# Shaping an antibody Fv against the SurA PpiC domain

A loop phenylalanine lay at the heart of the binding site on the PpiC domain of the *Xylella fastidiosa* chaperone SurA, touched by both chains of an antibody Fv. All structures and binding effects described here were computed, not measured.

Target sequence: ATEYHARHILVRITEKQKEAEAKAKIDTLRARIAGGADFQTVARESSEDANNSNQGGDLGWFPSDAFGADFGNHVKALADGNVSEPFRSAAGWHIVQRLG

Starting Fv: VH: QVQLVESGGGVVRPGRSLRLSCAASGFTFSDYEMNWVRQAPGKGLEWVAYISAIGDTKYYRDSVKGRFTISRDDSKNTLYLQMNSLRTEDTAVYYCARVRKPDSFSSRLPSGMDVWGLGTTVTVSS VL: DIVMTQSPLSLSVTPGEPASISCRSSQSPRYSHLPTHLDWYLQKPGHSPQLLIYLASNRASGVPDRFSGSGSGTEYTLKISRVEAEDVGVYYCMQSIHHPRTFGQGTKLEIK

Structure prediction before any mutation:
């Protein structure tokens, strides 16, 4: 089975952080990375996935649908090293960087 | 109240088609991955098909691949199973089931079907 | 395909006594550092299946704490600490990390 290695930044949809606020926040983070900010540093500062934010958003190695098939498809579509545009999951908004 | 209700079952002859529907209510349907699971009379559970939340990824058990198509219409909160070229061995109760959403994205990953419909019966006989 | 083998296939239990059902997978339903994608379901007579345990050991919402799941590698166990009359039905394990998703053959629990 094919394995992927990726790291991500999550901005959550919550009662206090609705769709528009979360989208604006992830767009700001994406712009910072496009402007040269280190992905891992942005993740440590700003990712709302507490399980991995302190490790720069690292998800380790995983099969294509371990985090849901839609998330895995965004990773599969990236070349190694590349960073995605923001995309939505049930958890909120993501940016992902494929590492392998 | 979170609910899934299947419809569209019936008695048909081999080679015919049926379309099953599964109406969702009480939750944000578009957030959830969905499965069809069937159970032949007196038998155990058998996974049939999966569709991702966006609807772009679909998986099927080998015995139905090429004959069945899973789809969703999020504007109608409805999951579908188009069943073509039906065979007697497709006779079963068909359940739609919602895949549990994780507590957080990377914790307690998508696993488990936490809401099931009541089922709709498909009988394929000559 | 991953074969899920349940044992025993049938179980007759005195109310108030414990019960234990095992599930063996032909390949581990655990992938690297990720949680184990092994679920348990109960189908009561005349009803749809219901989720009891997800990711090997987590109780689903509304499931009594007398139900517990454990295991590692290829061996997993569902335990009921004190069986009640409402626990009658067929129990299924299921793996959900490998395609196709596969259920065990079921374990029928009856009251003595």
């Amino acid at each position: 089975a094919t394995e992927y290695h990726a790291r991500h930044i999550l901005v959550r949809i919550t009662e206090k952080q609705k769709e528009a606020e979360a989208k604006a926040k992830i767009d700001t983070l994406r712009a910072r990375i496009a402007g040269g900010a280190d992905f891992q540093t942005v993740a440590r500062e700003s990712s709302e996935d507490a399980n991995n934010s302190n490790q720069g958003g690292d998800l380790g190695w995983f099969p294509s649908d371990a985090f849901g098939a839609d998330f895995g498809n965004h990773v599969k579509a990236l070349a190694d090293g590349n960073v995605s545009e923001p995309f939505r999951s049930a958890a909120g908004w993501h940016i992902v960087q494929r590492l392998g | 109240q979170v609910q899934l209700v299947e419809s569209g079952g019936g008695v048909v002859r081999p080679g015919r088609s049926l379309r099953l529907s599964c109406a969702a209510s009480g939750f944000t349907f578009s957030d959830y991955e969905m499965n069809w699971v069937r159970q032949a009379p007196g038998k155990g559970l058998e996974w049939v098909a999966y569709i991702s939340a966006i609807g772009d990824t679909k998986y099927y058990r080998d015995s139905v691949k090429g004959r069945f198509t899973i789809s969703r219409d999020d504007s109608k909160n409805t999951l579908y199973l188009q069943m073509n070229s039906l065979r007697t061995e497709d006779t079963a109760v068909y359940y739609c089931a919602r895949v549990r959403k994780p507590d957080s994205f990377s914790s307690r990953l998508p696993s488990g079907m936490d809401v099931w419909g009541l089922g709709t019966t498909v009988t394929v006989s000559s | 395909d991953i074969v899920m083998t349940q044992s025993p296939l049938s179980l007759s239990v005195t109310p108030g006594e414990p019960a234990s059902i095992s599930c063996r997978s032909s390949q581990s339903p655990r992938y690297s550092h990720l949680p184990t994608h092994l679920d348990w379901y109960l189908q009561k007579p005349g009803h749809s299946p219901q989720l009891l345990i997800y990711l090997a050991s987590n109780r689903a919402s509304g499931v009594p704490d007398r139900f517990s799941g454990s295991g590692s590698g290829t061996e997993y166990t569902l335990k009921i600490s004190r069986v009640e009359a409402e626990d009658v039905g067929v129990y299924y394990c299921m793996q959900s990390i490998h395609h196709p998703r596969t259920f065990g053959q079921g374990t029928k629990l009856e009251i003595k």

Numbering runs sequentially along each chain, without an antibody scheme, and numbered residues lacking a heavy-chain or light-chain label belong to the target. Each trial was built on, and compared with, the parent sequence: the best design up to that point.

## The light-chain CDR-L1 loop

Trial 1 made light-chain Y31G, removing a tyrosine that hydrogen-bonded to Glu3 and rested against Glu3, Phe62 and Pro63. The variant's predicted affinity sank below that of the parent sequence. No reliable pose emerged, but glycine presumably gave up the ring's packing and loosened the loop.

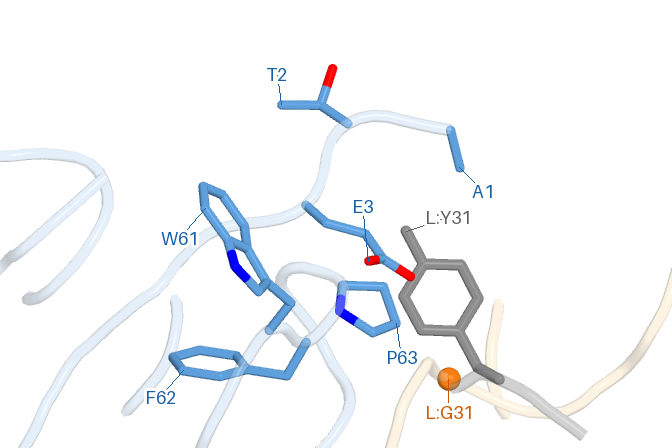
Light-chain Y31G, with the old side chain gray, the new residue orange and target residues, including Glu3, Phe62 and Pro63, blue. Only one of the repeated predictions is pictured each time, with dashes for its possible hydrogen bonds; some don't hold up in repeat predictions, and the text doesn't count them.

Trial 2 combined heavy-chain I54L with light-chain P29Y and H33R. The isoleucine had contacted Asp70, the proline had no steady partner, and the histidine had grazed Leu59, Gly60 and Trp61. In the model, this form performed better than the parent sequence and replaced it. The arginine hydrogen-bonded to Gln55 and the Asp58 backbone while lying against Leu59 and Gly60. The leucine stayed against Asp70, and the tyrosine found no steady contact. Arginine's reach may have helped, although no mutation was isolated.

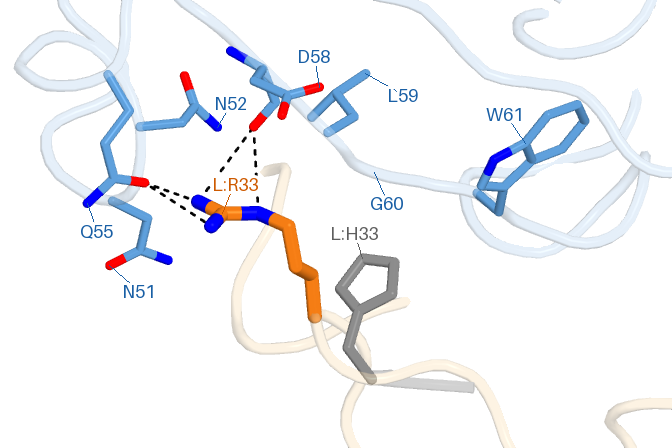
Light-chain H33R beside target Gln55, Asp58, Leu59 and Gly60.

## The aromatic patch and neighbouring Ala69

Trial 3 paired heavy-chain F105G with light-chain L34I. The CDR-H3 phenylalanine had nestled among His8, Phe67, Phe71, Ala91 and His94, and the leucine against Phe62 and Phe67. Together, the mutations were predicted to disfavor binding. The complex could not be placed with confidence. An emptied aromatic patch was a plausible cause, though the isoleucine may have contributed.

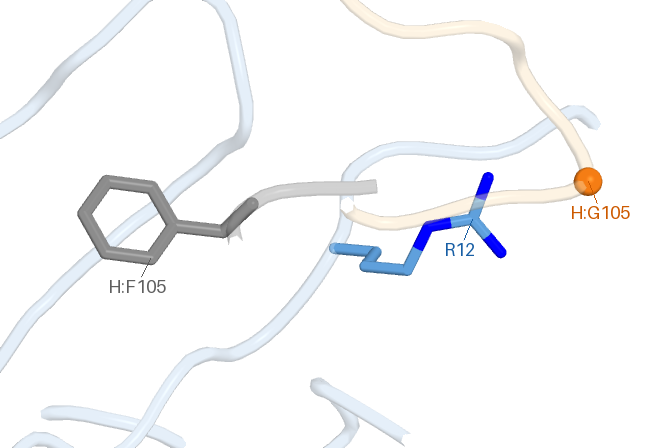
Heavy-chain F105G near target Arg12, with the old binder laid onto the new pose.

Trial 4 introduced heavy-chain Y50W in CDR-H2, where the tyrosine had leaned on Ala69. The variant showed far poorer predicted binding. It gave no dependable pose, and the larger indole may not have fitted so close to the target helix.

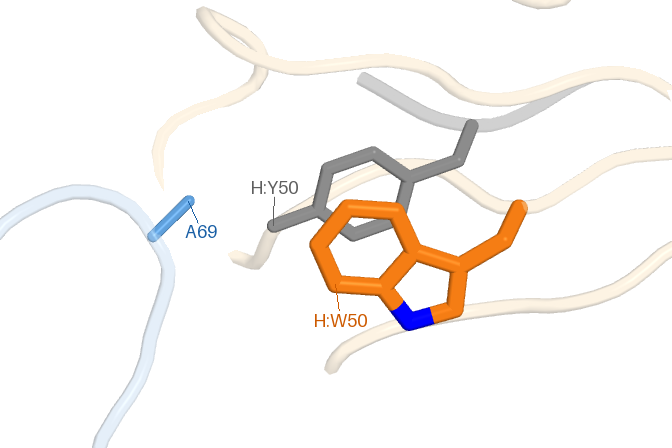
Heavy-chain Y50W beside target Ala69.

Trial 5 made heavy-chain F105H alone, replacing the ring seated among the target's aromatic residues. Computed affinity fell below that of the parent sequence. The pose shifted, the histidine merely brushed Asn51, and heavy-chain Ser106 lost its hydrogen bond to Asp49. The patch apparently suited a nonpolar phenyl ring better than a smaller, polar imidazole.

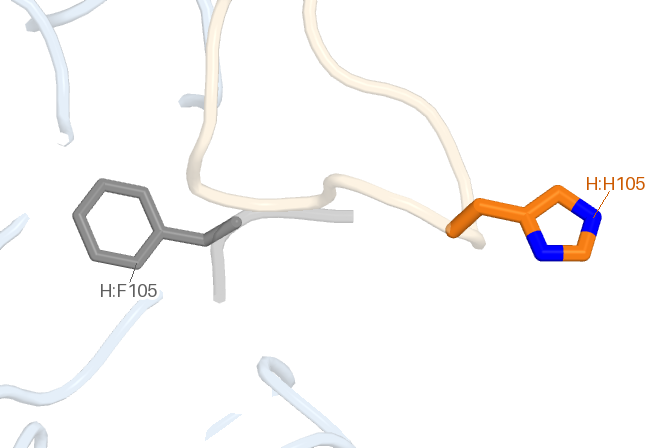
Heavy-chain F105H, with the old binder superimposed on the new pose.

## The stretch from Asp65 to Asn73

Trial 6 combined heavy-chain E33L and D56Y with light-chain R33H. The glutamate had hydrogen-bonded to the Ala69 backbone, the aspartate had sat near the like-charged Asp70, and the arginine had bonded to Gln55 and Asp58. This form was predicted to perform far worse than the parent sequence. No trustworthy pose was obtained. Lost hydrogen bonds may have mattered, but the three effects could not be separated.

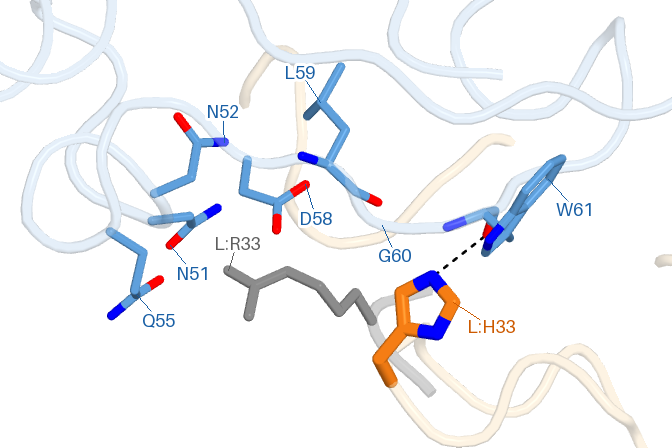
Light-chain R33H near target Gln55, Asp58, Leu59 and Trp61.

Trial 7 placed light-chain H99R in CDR-L3, where the histidine had hydrogen-bonded to Asp65. In the prediction, the mutation probably disfavored binding. The arginine formed a salt bridge with Asp65 and a hydrogen bond to Ser64, but heavy-chain Leu109 and Pro110 came away from Phe67. An attractive local pairing may have cost nonpolar packing elsewhere.

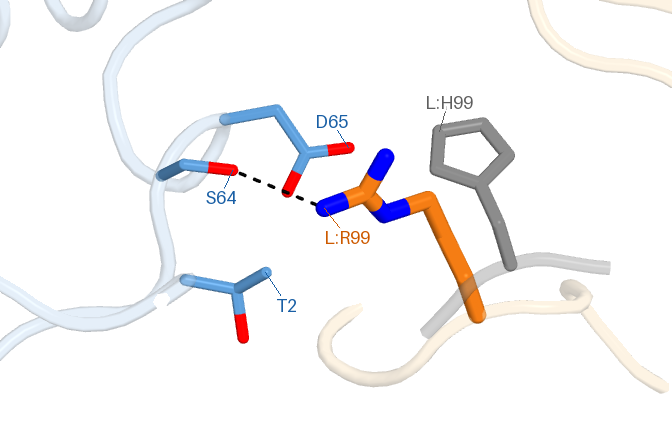
Light-chain H99R with target Thr2, Ser64 and Asp65.

Trial 8 made light-chain H37F, at a CDR-L1 histidine that scarcely reached Ala66. The variant showed better predicted binding and was carried forward. The phenylalanine packed against Ala66, while heavy-chain Tyr59 gained a hydrogen bond to Asp65 and heavy-chain Glu33 lost its bond to Ala69. A nonpolar ring was likely the better partner for alanine's methyl group.

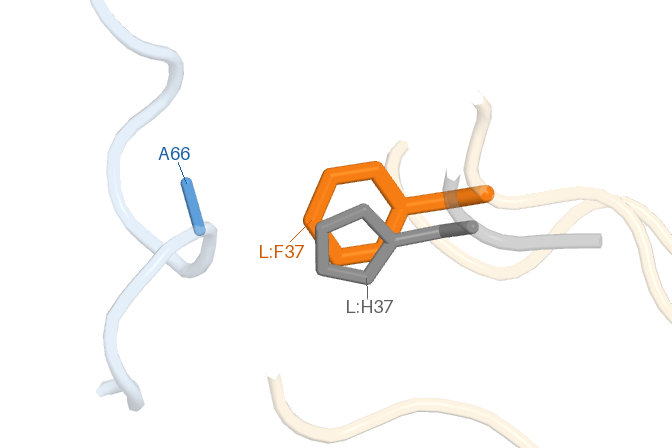
Light-chain H37F beside target Ala66.

Trial 9 joined heavy-chain T57S and F105N to light-chain H99Y. The threonine had touched Ala69 and hydrogen-bonded to Asn73, the phenylalanine had occupied the aromatic patch, and the histidine had bonded to Asp65. Predicted affinity dropped far below that of the parent sequence. The pose was uncertain. A small polar amide seemed ill suited to the patch, though either accompanying mutation could have added to the loss.

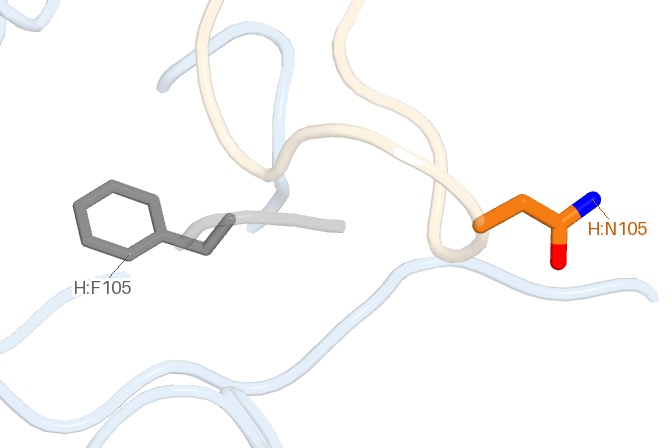
Heavy-chain F105N, with the old binder overlaid on the new pose.

## The Leu59 to Pro63 segment and the amino terminus

Trial 10 introduced light-chain L34Y, where the leucine had lain against Phe62, Pro63 and Phe67. The modelled form performed on a par with the parent sequence and was not kept. The tyrosine still touched both phenylalanines and hydrogen-bonded to the Leu59 backbone. Light-chain hydrogen bonds to Glu3, Gln55 and Asp65 disappeared, however, perhaps cancelling the gain.

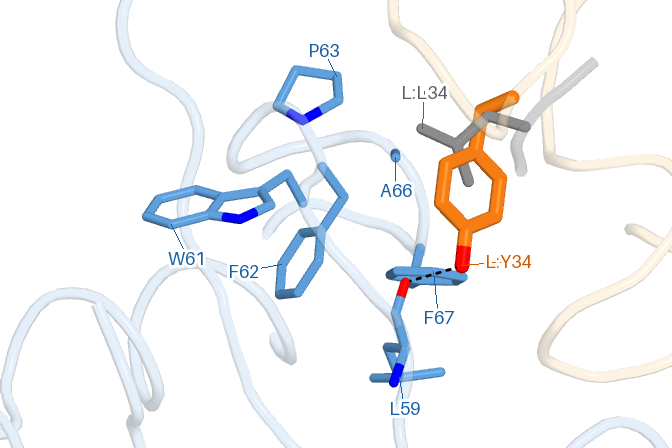
Light-chain L34Y among target Leu59, Phe62, Pro63 and Phe67.

Trial 11 replaced the same leucine through light-chain L34Y and added heavy-chain D56E, at an aspartate that only skimmed Asp70. The pair was predicted to favor binding, and both mutations entered the parent sequence. The tyrosine now packed against Leu59 as well as bonding to it. Heavy-chain Leu54 moved from Asp70 to Arg88 and Ser89, and the heavy-chain Thr57 backbone bonded to Asp70.

Since L34Y alone had been neutral, D56E appeared to make the difference, by itself or in concert with the tyrosine. Its own contact did not explain this, because the glutamate lay near the negative Asp70.

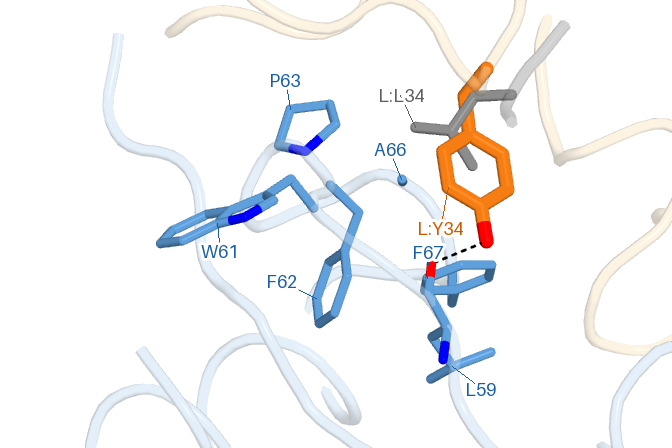
Light-chain L34Y in trial 11, with target Leu59, Trp61, Phe62 and Phe67.

Trial 12 made light-chain H98Q, at a CDR-L3 histidine with no lasting target contact. The variant showed better computed binding and became the parent sequence. The glutamine only grazed Ala1 and Thr2, but light-chain Gln27 bonded to the Ala1 backbone, the light-chain Ser32 backbone bonded to Glu3, and light-chain Tyr34 met Trp61. Although heavy-chain Tyr59 lost contacts, CDR-L1 seemed to settle closer, suggesting an indirect benefit.

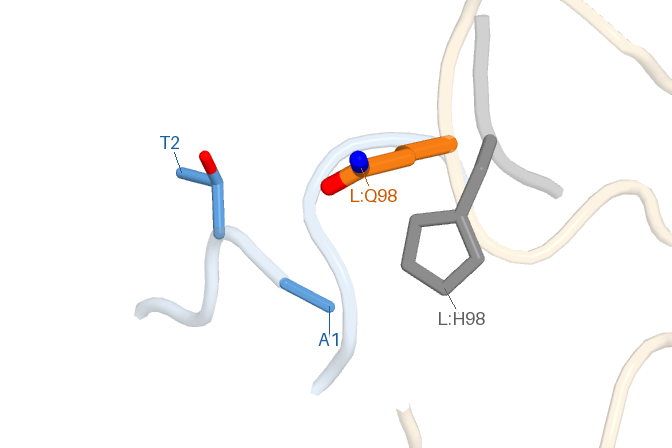
Light-chain H98Q beside target Ala1 and Thr2.

## The CDR-H2 and CDR-L1 flanks

Trial 13 combined heavy-chain Y50I and T57H with light-chain Y34M. Both heavy-chain residues had packed against Ala69, with the threonine also bonding to Asp70 and Asn73. The light-chain tyrosine had engaged Leu59, Trp61, Phe62 and Phe67. This form performed far worse than the parent sequence in the prediction. The isoleucine made no steady contact, the histidine reached Asp70 and Asn73 but not Ala69, and the methionine touched Phe62 and Pro63 without bonding to Leu59. Losses on both flanks may have added up.

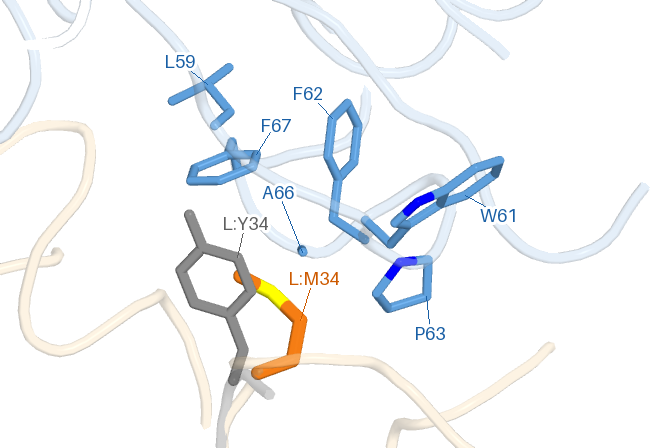
Light-chain Y34M among target Leu59, Trp61, Phe62, Pro63 and Phe67.

Trial 14 made heavy-chain T57M and Y59H with light-chain Y29F. The threonine had bonded to Asp70 and Asn73, the heavy-chain tyrosine had brushed Asp65, Ala69 and Asn73, and the light-chain tyrosine had by now settled on Pro63. The set was predicted to disfavor binding. Methionine packed against Ala69 and Asn73 without hydrogen bonds, histidine hardly reached Asp65, and phenylalanine left Pro63. Every mutation removed a hydroxyl, and any of them might have mattered.

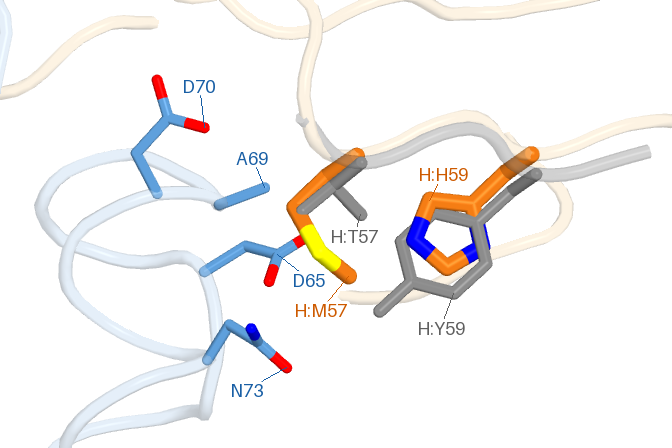
Heavy-chain T57M and Y59H with target Asp65, Ala69, Asp70 and Asn73.

Trial 15 changed only the tyrosine resting on Pro63, through light-chain Y29I. Modelled affinity sank below that of the parent sequence. The isoleucine found no steady partner, and light-chain Gln27 and Arg30 lost their bonds to Ala1 and Glu3. Phenylalanine had also left Pro63 in trial 14, so tyrosine's ring and hydroxyl may together have positioned the loop.

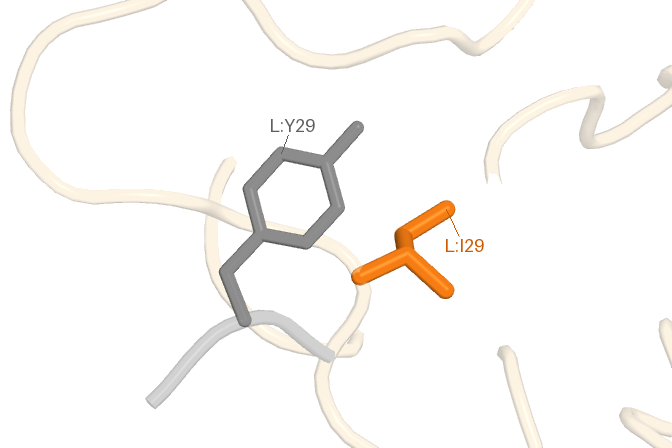
Light-chain Y29I, with the old binder laid onto the new pose.

## The aromatic patch and Trp61

Trial 16 paired heavy-chain F105W, at the phenylalanine in the aromatic patch, with light-chain R33F, at an arginine that now only grazed Trp61. The variant showed far poorer predicted binding. Tryptophan kept the patch contacts and added Leu59, and the new phenylalanine lay against Gly60 and Trp61. However, heavy-chain Leu109 lost Ala66 and Phe67, and light-chain Gln27 lost Ala1. Either bulky ring may have disturbed the wider fit.

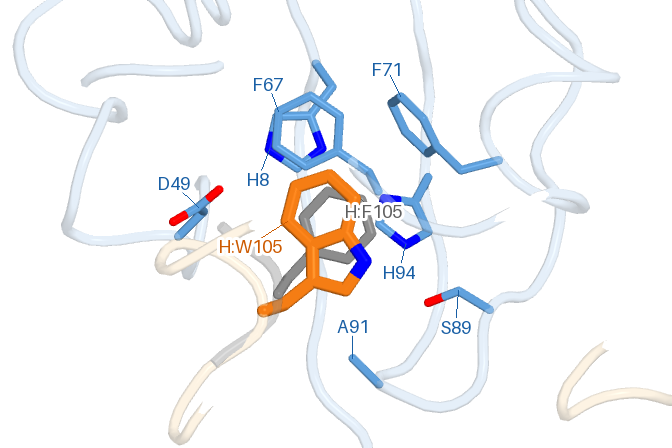
Heavy-chain F105W among target His8, Phe67, Phe71, Ala91 and His94.

## The whole interface

The best design came from trial 12 and was predicted to bind far better than the start. It carried heavy-chain I54L and D56E with light-chain P29Y, H33R, L34Y, H37F and H98Q, and its interface was modelled with confidence.

Final Fv: VH: QVQLVESGGGVVRPGRSLRLSCAASGFTFSDYEMNWVRQAPGKGLEWVAYISALGETKYYRDSVKGRFTISRDDSKNTLYLQMNSLRTEDTAVYYCARVRKPDSFSSRLPSGMDVWGLGTTVTVSS VL: DIVMTQSPLSLSVTPGEPASISCRSSQSYRYSRYPTFLDWYLQKPGHSPQLLIYLASNRASGVPDRFSGSGSGTEYTLKISRVEAEDVGVYYCMQSIQHPRTFGQGTKLEIK

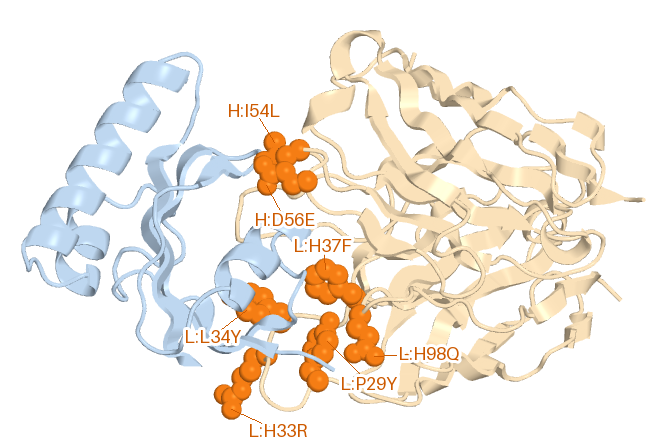
The final complex, with the target pale blue, the binder pale orange and side chains that differ from the start as orange spheres.

In the heavy chain, the predictions favored phenylalanine at position 105 for the aromatic patch, tyrosine at 50 against Ala69, and a small hydrogen-bonding threonine at 57 for Asp70 and Asn73. Heavy-chain Leu109 covered Ala66 and Phe67, and heavy-chain Glu56 was preferred to aspartate in the setting tested.

In the light chain, they favored tyrosines at 29, 31 and 34 along Trp61 to Pro63, a nonpolar ring at 37 for Ala66, and glutamine at 98. Light-chain His99 and Arg101 supplied polar partners for Asp65.

The predictions argued against histidine at heavy-chain 105, tryptophan at heavy-chain 50, and removing the rings at light-chain 29 or 31. They also cautioned against larger side chains that gained local contacts while CDR-H3 lost packing on Phe67.